Designing a minibinder for a helix-turn-helix protein

The target is a DNA-binding helix-turn-helix protein from the Microgenomates group, or possibly one domain of it. The site spans helices and loops from both the start of its chain and the C-terminal portion.

Target sequence: MRGNFYYKRLGGNIRKYRKKRDLSQEQLALLSGTDRSYLNEVELGKANPTIKFLHRVTKVLKIKLNNLIKSL

The starting binder, a helical design of 93 residues: SEEEEEKEDAEAMKFIFELMLLEYNYLKKKGKGEKAKEELSKGVDIALEEIVDLSNNVLDIVEDLVKGLFELDPKVAKRMLKKIEEVKAENNQ

Predicted complex (target, then binder):
Amino acid sequence: MRGNFYYKRLGGNIRKYRKKRDLSQEQLALLSGTDRSYLNEVELGKANPTIKFLHRVTKVLKIKLNNLIKSL
Amino acid sequence: SEEEEEKEDAEAMKFIFELMLLEYNYLKKKGKGEKAKEELSKGVDIALEEIVDLSNNVLDIVEDLVKGLFELDPKVAKRMLKKIEEVKAENNQ
């Protein structure tokens, strides 16, 4: 089982790509159909997001799911 | 290097499969077996988007991961295997 380290890196990548798109957490949450508070927990590595959640986020950020995982 | 890139691709696919299995097992444990299969099918559809750019070496690893899906839902496992075959054929052109 991958530990907290992987989820912190995953959340950091989401934050990185979000900032590259010049989006606030509120904007990304709105566009991906999710709750801003939950997105914040995911970015901090405090949540274990589903693949469906991650997929919705990647579509807004215009990246592949592998991009969030690679280079961790 | 190509070898390092393939290693990273394989690890990403292993993580994607891990996420699908965790969700399936969580829903099954909550007594939501029908929902578990429904979400697994959606997760497989997402994973299919990720395999189109993989080398045949990585696809061989994904085939091994698919064996775990057969235990959960043979229909989605067969869908993955069919797509893997299609991608390998395209890679060999």
């Amino acid at each position: 089982m991958r530990g907290n380290f992987y989820y912190k890196r995953l959340g950091g990548n989401i934050r990185k790509y979000r900032k590259k798109r010049d989006l606030s957490q509120e904007q990304l949450a709105l566009l991906s159909g999710t709750d801003r508070s939950y997105l914040n927990e995911v970015e901090l590595g405090k949540a274990n997001p589903t693949i469906k959640f991650l997929h919705r986020v990647t579509k807004v950020l215009k990246i592949k799911l592998n991009n969030l995982i690679k280079s961790l | 290097s190509e070898e390092e890139e393939e290693k990273e691709d394989a690890e990403a696919m292993k993580f994607i499969f891990e996420l699908m299995l965790l969700e399936y097992n969580y829903l099954k444990k909550k007594g939501k077996g029908e929902k578990a299969k429904e979400e697994l099918s959606k997760g497989v559809d997402i994973a299919l988007e990720e395999i189109v750019d993989l080398s045949n070496n990585v696809l061989d690893i994904v085939e091994d991961l698919v064996k775990g899906l057969f235990e959960l839902d043979p229909k989605v496992a067969k869908r993955m295997l069919k797509k893997i075959e299609e991608v390998k054929a395209e890679n060999n052109q």

Its first and second helices face the site. Each step makes one or two changes to the template, meaning the best design so far. Every structure and binding outcome here is computed rather than measured.

Q: Would swapping the template for the E8D, D9E variant improve our hit?

A: No, it is predicted to be a lateral move, so the template stays. In the binder's first helix, position 8 only grazes target Lys70 with either acid, while Glu9 gives up the salt bridge Asp9 makes to that lysine. That bridge seems dispensable here.

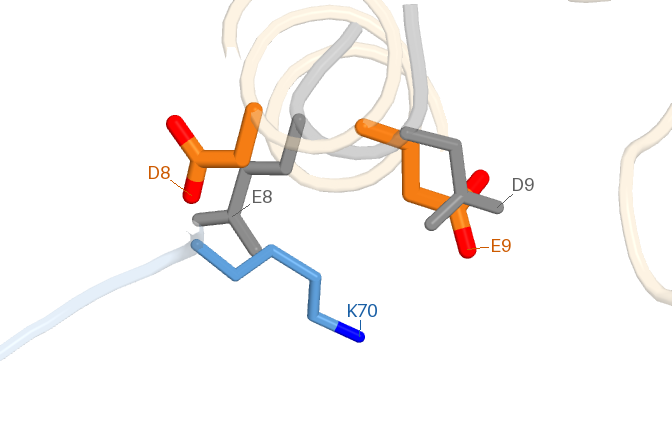
E8D and D9E near target Lys70, with old side chains in gray, new ones in orange and target residues in blue. Here and below, any dashes link polar atoms that lie close in one sampled model; the text follows the consensus of the predictions, so the two can differ.

Q: Where does E39F with V52L belong: stronger binder, weaker binder, or no change?

A: A far weaker binder, by prediction. In the template, second-helix Glu39 forms a salt bridge with target Lys52, and the binder's loop residue Val52 has no steady target contact. The variant cannot be placed reliably, so its contacts cannot tell us which change is responsible.

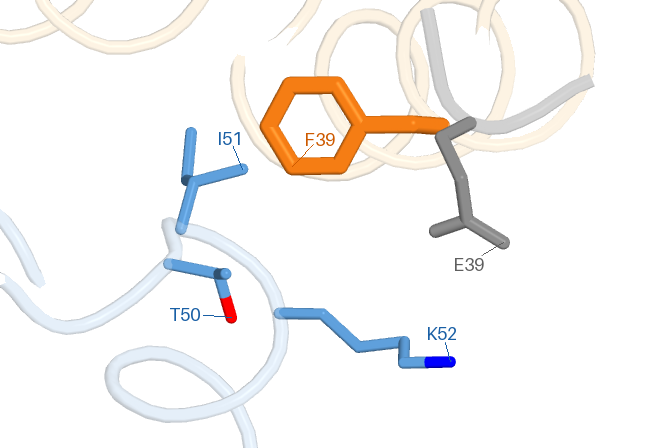
E39F laid onto the template's pose, beside target Thr50, Ile51 and Lys52.

Q: Would K14Q with E50F disrupt binding?

A: Yes, predicted binding weakens. First-helix position 14 merely brushes target Arg2 either way. Second-helix Glu50 lies against target Lys64, Leu65 and Asn66 and hydrogen-bonds to the backbone of the latter two, whereas phenylalanine keeps only the packing on Leu65. Losing those bonds probably outweighs some new packing along the first helix.

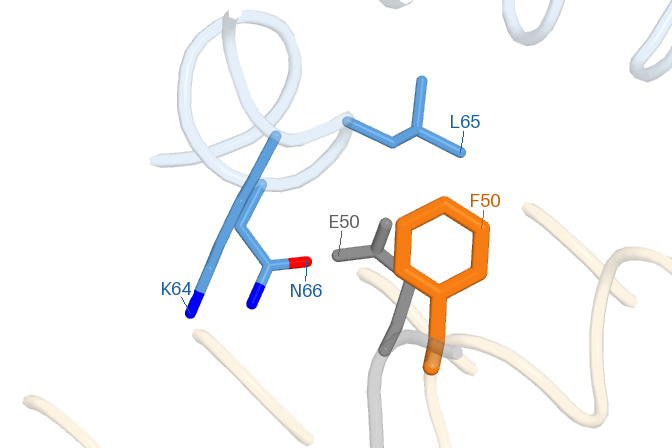
E50F beside target Lys64, Leu65 and Asn66.

Q: True or false: I16Q with M20I makes a weaker binder?

A: True, it is predicted to be far weaker, with no dependable binding arrangement. In the template's first helix, Ile16 rests on target Leu65 and Ile69, and Met20 on target Ile51. A polar amide plausibly suits that greasy patch poorly, though the two changes cannot be separated.

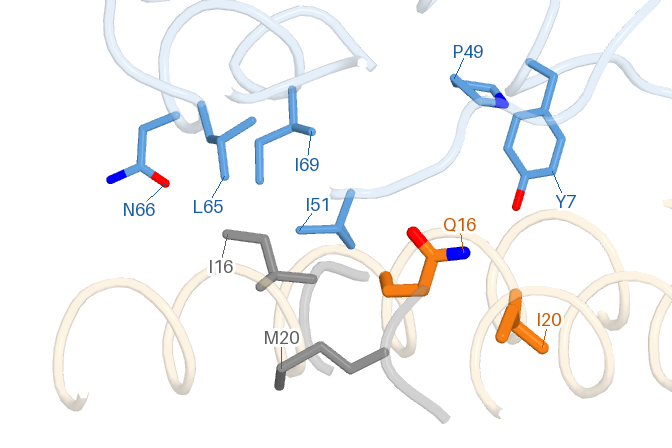
I16Q and M20I with target residues including Ile51, Leu65 and Ile69.

Q: What does L19F with E50L do to affinity?

A: It lowers predicted affinity sharply and leaves the binder's placement uncertain. First-helix Leu19 sits at the edge of contact with target Tyr7, Pro49, Ile51 and Leu54, where a ring might not fit. Leucine at binder position 50 cannot supply glutamate's hydrogen bonds. Either could contribute.

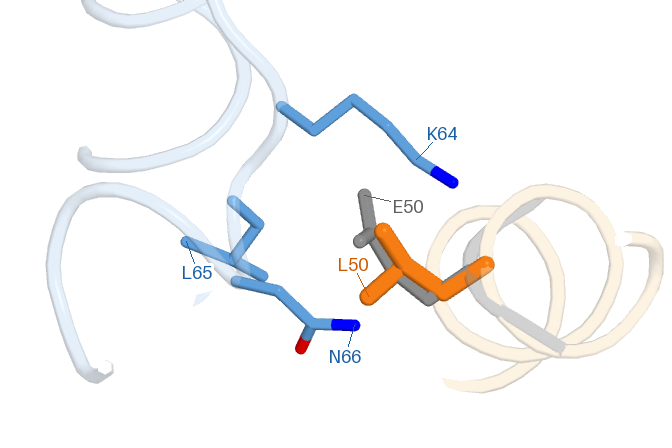
E50L laid onto the template's pose, beside target Lys64, Leu65 and Asn66.

Q: Suppose E11Q and L19V enter the binder's first helix. What happens to binding?

A: It is expected to weaken. Neutral Gln11 loses the salt bridge to target Arg2. Binder Val19 settles against target Ile51, which leucine only skims, but binder Met20 leaves that same residue. The lost charge pair may matter, as may the rearranged packing.

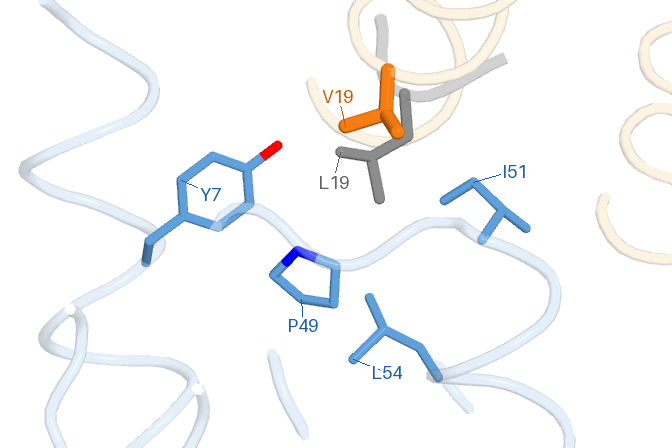
L19V among target Tyr7, Pro49, Ile51 and Leu54.

Q: Would trading the template for the K42E variant improve our hit?

A: Yes, a predicted improvement, and it becomes the template. On the second helix, Lys42 holds a positive charge close to target Lys52. Glutamate instead packs against that lysine and forms a salt bridge, and binder Ile46 now reaches it too. Turning repulsion into attraction is the likely reason.

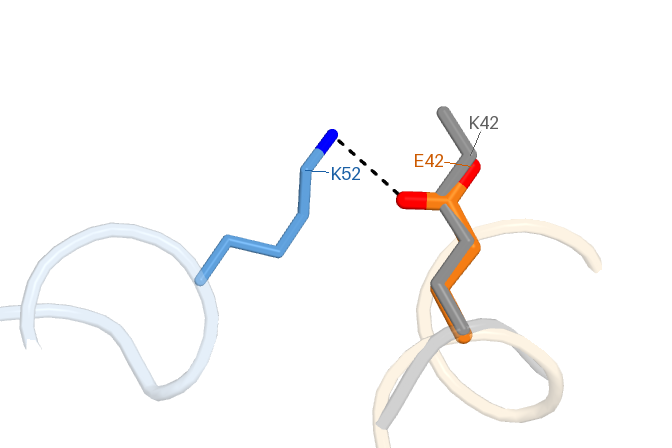
K42E beside target Lys52.

Q: Which bin takes E2K with L22R: stronger, weaker, or unchanged?

A: Stronger, as computed, and both first-helix changes carry forward. Position 2 has no lasting target contact either way. Binder Leu22 leans on target Met1, while Arg22 hydrogen-bonds to target Tyr7. That bond may explain the gain, despite some lost contact with target Arg2, but neither change is tested alone.

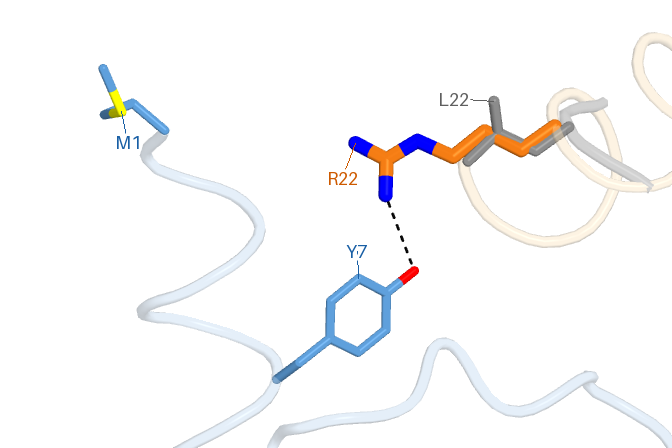
L22R with target Met1 and Tyr7.

Q: Would E71D disrupt binding?

A: No, modelled binding looks undisturbed, and the template keeps Glu71. This position lies on the binder's third helix, where neither acid engages the target, so shortening the side chain presumably matters little.

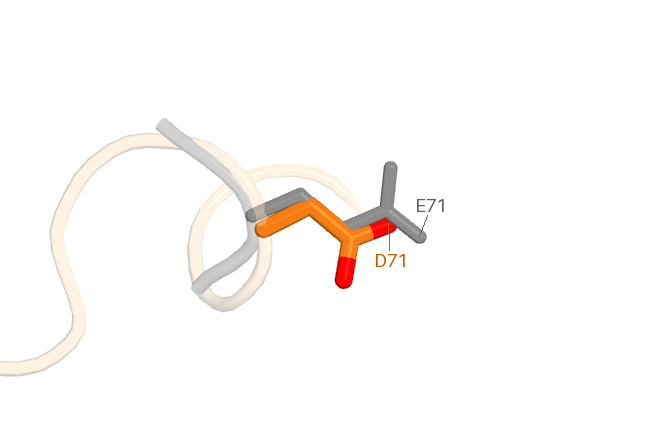
E71D, with no target residue close enough to be drawn.

Q: True or false: E42W weakens the binder?

A: True, according to the prediction. Tryptophan still lies against target Lys52, but the salt bridge goes, as does binder Ile46's contact with that lysine. Bulk appears to be a poor substitute for negative charge here.

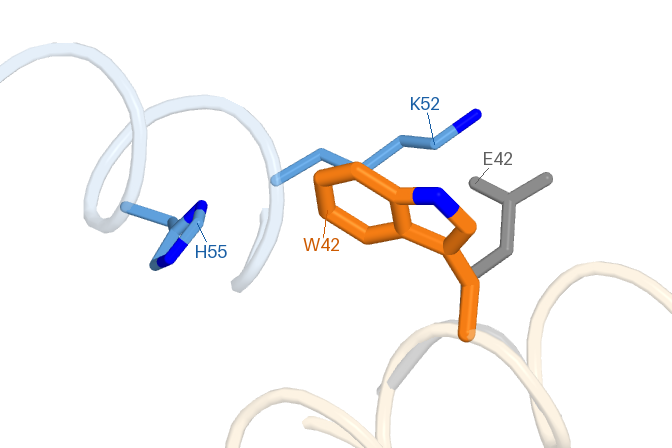
E42W near target Lys52 and His55.

Q: What does F15I with I16V do to affinity?

A: Computed affinity falls steeply. Both first-helix side chains shrink. Position 15 keeps target Tyr6 and Ile69 but loses Tyr7, and position 16 keeps target Leu65 but loses Ile69. Binder Glu50 also drops a hydrogen bond to target Asn66. This surface seems to need size and reach as well as hydrophobicity.

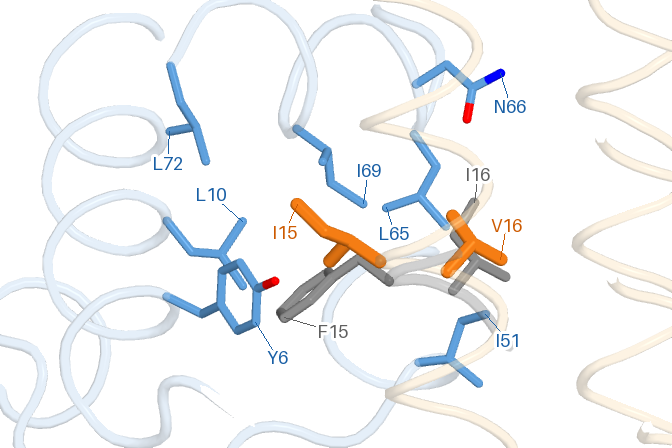
F15I and I16V with target residues including Tyr6, Leu65 and Ile69.

Q: Suppose E39F is introduced by itself. What happens to binding?

A: It probably weakens, the prediction says. The ring spreads over target Thr50, Ile51 and Lys52, replacing glutamate's salt bridge to Lys52. The added packing apparently fails to repay the lost charge pair.

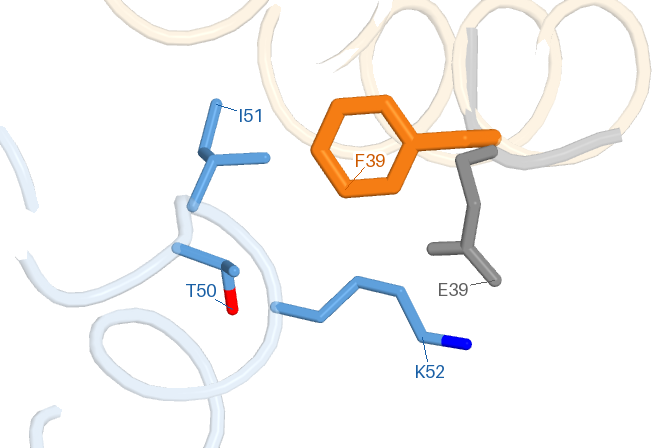
E39F beside target Thr50, Ile51 and Lys52.

Q: Would replacing the template with the I16M, E34K variant improve our hit?

A: No, it is a predicted setback. Binder Met16 keeps target Leu65 and Ile69 and adds Asn66, while binder Glu50 stops packing against that asparagine. Second-helix position 34 has no steady partner on the target before or after. These contacts do not clearly explain the decline.

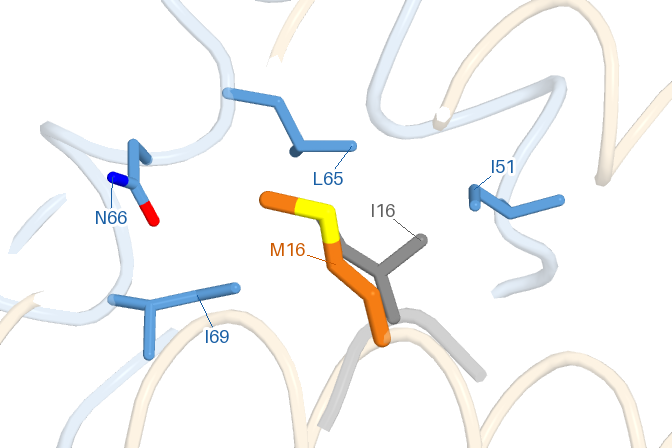
I16M among target Ile51, Leu65, Asn66 and Ile69.

Q: How would you sort E39K: stronger binder, weaker binder, or no change?

A: Weaker, by prediction. The salt bridge to target Lys52 becomes a meeting of positive charges, and binder Glu42 and Ile46 no longer pack against that lysine. With phenylalanine also falling short, binder position 39 appears to prefer an acid.

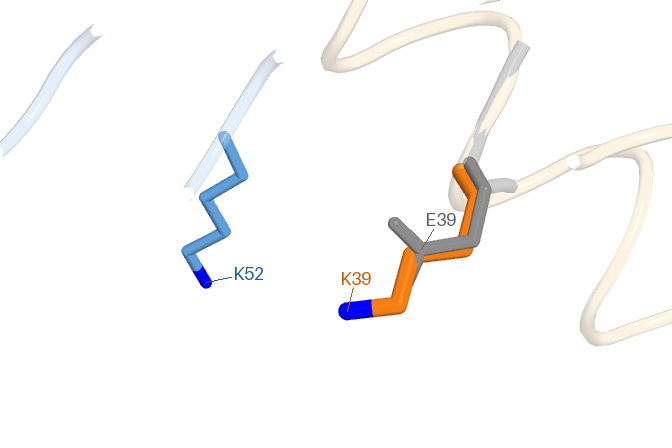
E39K beside target Lys52.

Q: Would I16M with A47I disrupt binding?

A: No, it enhances predicted binding, and both changes join the template. Binder Met16 again adds target Asn66, and second-helix Ile47 reaches target Ile51, where alanine makes no steady contact. Target Asn66 gains a hydrogen bond from binder Asp9 and loses one from binder Glu50. Since I16M fares worse alongside E34K, Ile47 is a plausible source of the gain, though it is never tested alone.

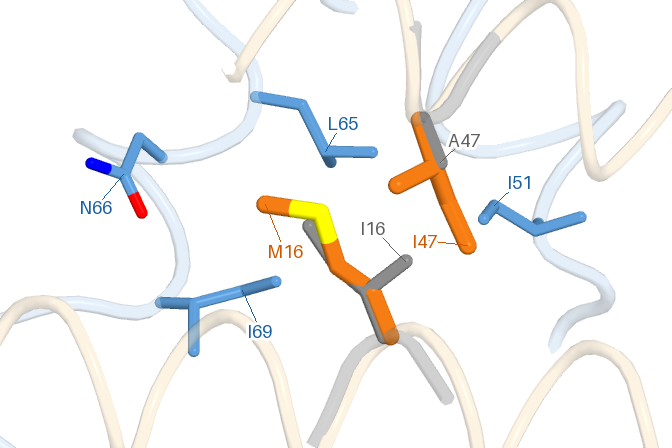
I16M and A47I with target Ile51, Leu65, Asn66 and Ile69.

Q: True or false: A12L with D53E gives a weaker binder?

A: True, as modelled. The binder's loop position 53 bridges to target Lys64 with either acid. First-helix Ala12 touches target Ile69, and leucine extends to Leu65 and Asn66 as well. However, binder Met16 loses target Asn66 and Ile69, and binder Asp9 loses its bridge to target Lys70. Leucine may be crowding out its neighbours.

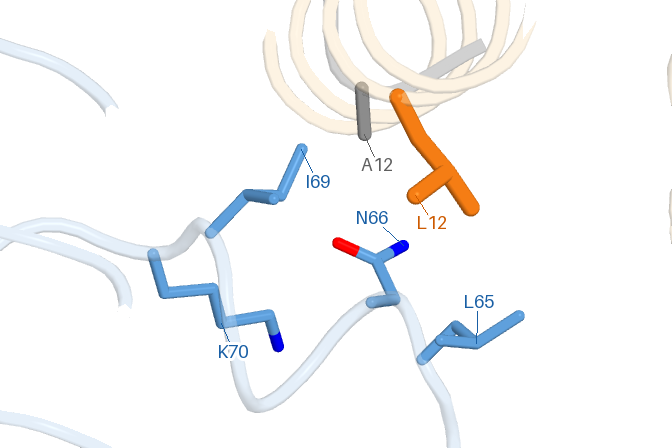
A12L near target Leu65, Asn66, Ile69 and Lys70.

Q: What does E42W with I47W do to affinity?

A: It greatly lowers the expected affinity. Binder Trp42 again touches target Lys52 without a salt bridge, and Trp47 loses isoleucine's hold on target Ile51. The drop exceeds that of E42W alone on an earlier template, suggesting that a large ring at 47 adds to the harm.

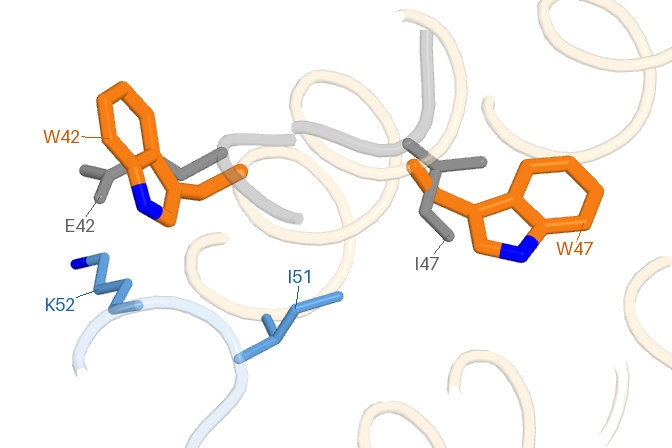
E42W and I47W with target Ile51 and Lys52.

Q: Suppose F15Q and I47Y are introduced. What happens to binding?

A: It is predicted to weaken severely. Binder Phe15 spans target Arg2, Tyr6, Tyr7 and Ile69, of which glutamine retains only Tyr6. Binder Tyr47, like tryptophan, fails to engage target Ile51, and binder Glu49 loses its bridge to target Lys59. Poorer packing from both helices probably contributes.

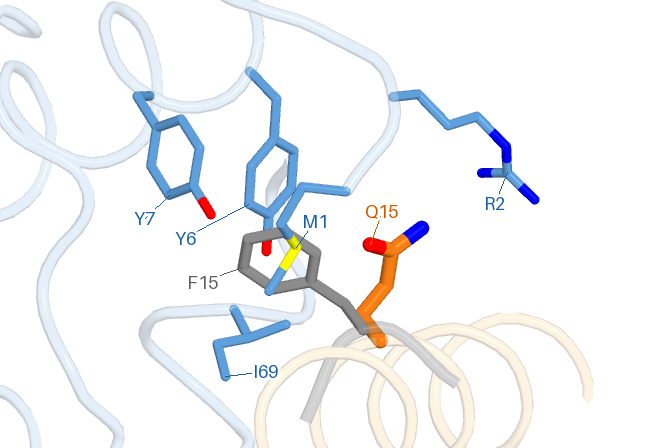
F15Q with target residues including Arg2, Tyr6, Tyr7 and Ile69.

Q: Would swapping the template for the E50R variant improve our hit?

A: No, the prediction is a large setback. Arginine loses glutamate's hydrogen bonds to the backbone of target Leu65 and Asn66, and brings a positive charge against target Lys64. A carboxylate can accept hydrogen bonds from backbone amides, which arginine, leucine and phenylalanine side chains cannot. That would fit every variant tried at this position.

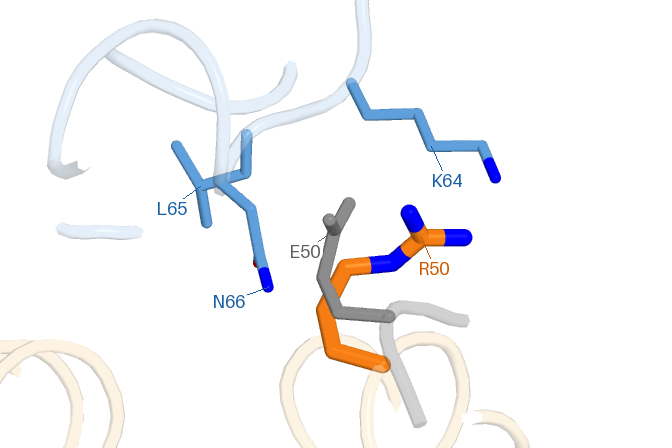
E50R beside target Lys64, Leu65 and Asn66.

The best design overall carries E2K, I16M, L22R, K42E and A47I. It is predicted to bind far better than the starting design, and its interface is modelled with confidence.

Its sequence: SKEEEEKEDAEAMKFMFELMLREYNYLKKKGKGEKAKEELSEGVDIILEEIVDLSNNVLDIVEDLVKGLFELDPKVAKRMLKKIEEVKAENNQ

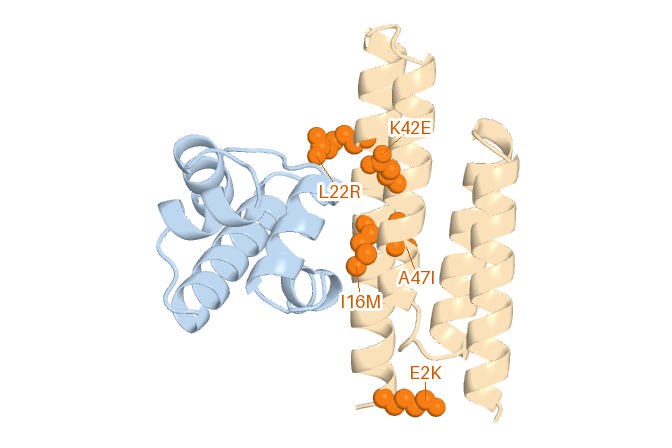
The whole final complex, with the target in pale blue, the binder in pale orange and side chains that differ from the start as orange spheres.

For this target, the predictions favor a fitted hydrophobic centre with acids around it. On the binder's first helix, that means an aromatic ring at 15 against target Tyr6, Tyr7 and Ile69, methionine or isoleucine at 16 against target Leu65 and Ile69, and probably a small residue at 12. Arginine at 22 offers a hydrogen bond to target Tyr7. On the second helix, isoleucines at 46 and 47 cover target Ile51. These preferences rest on paired changes or, for 46, on contacts alone.

The clearest predicted preferences are for glutamates: at binder positions 39 and 42, facing target Lys52, and at 50, bonding to the backbone of target Leu65 and Asn66. Further binder acids meet target Arg2, Lys59, Lys64 and Lys70, though their individual worth is less certain. The predictions argue against positive or hydrophobic replacements at 39, 42 and 50, smaller or polar side chains at 15 and 16, and large rings at 47.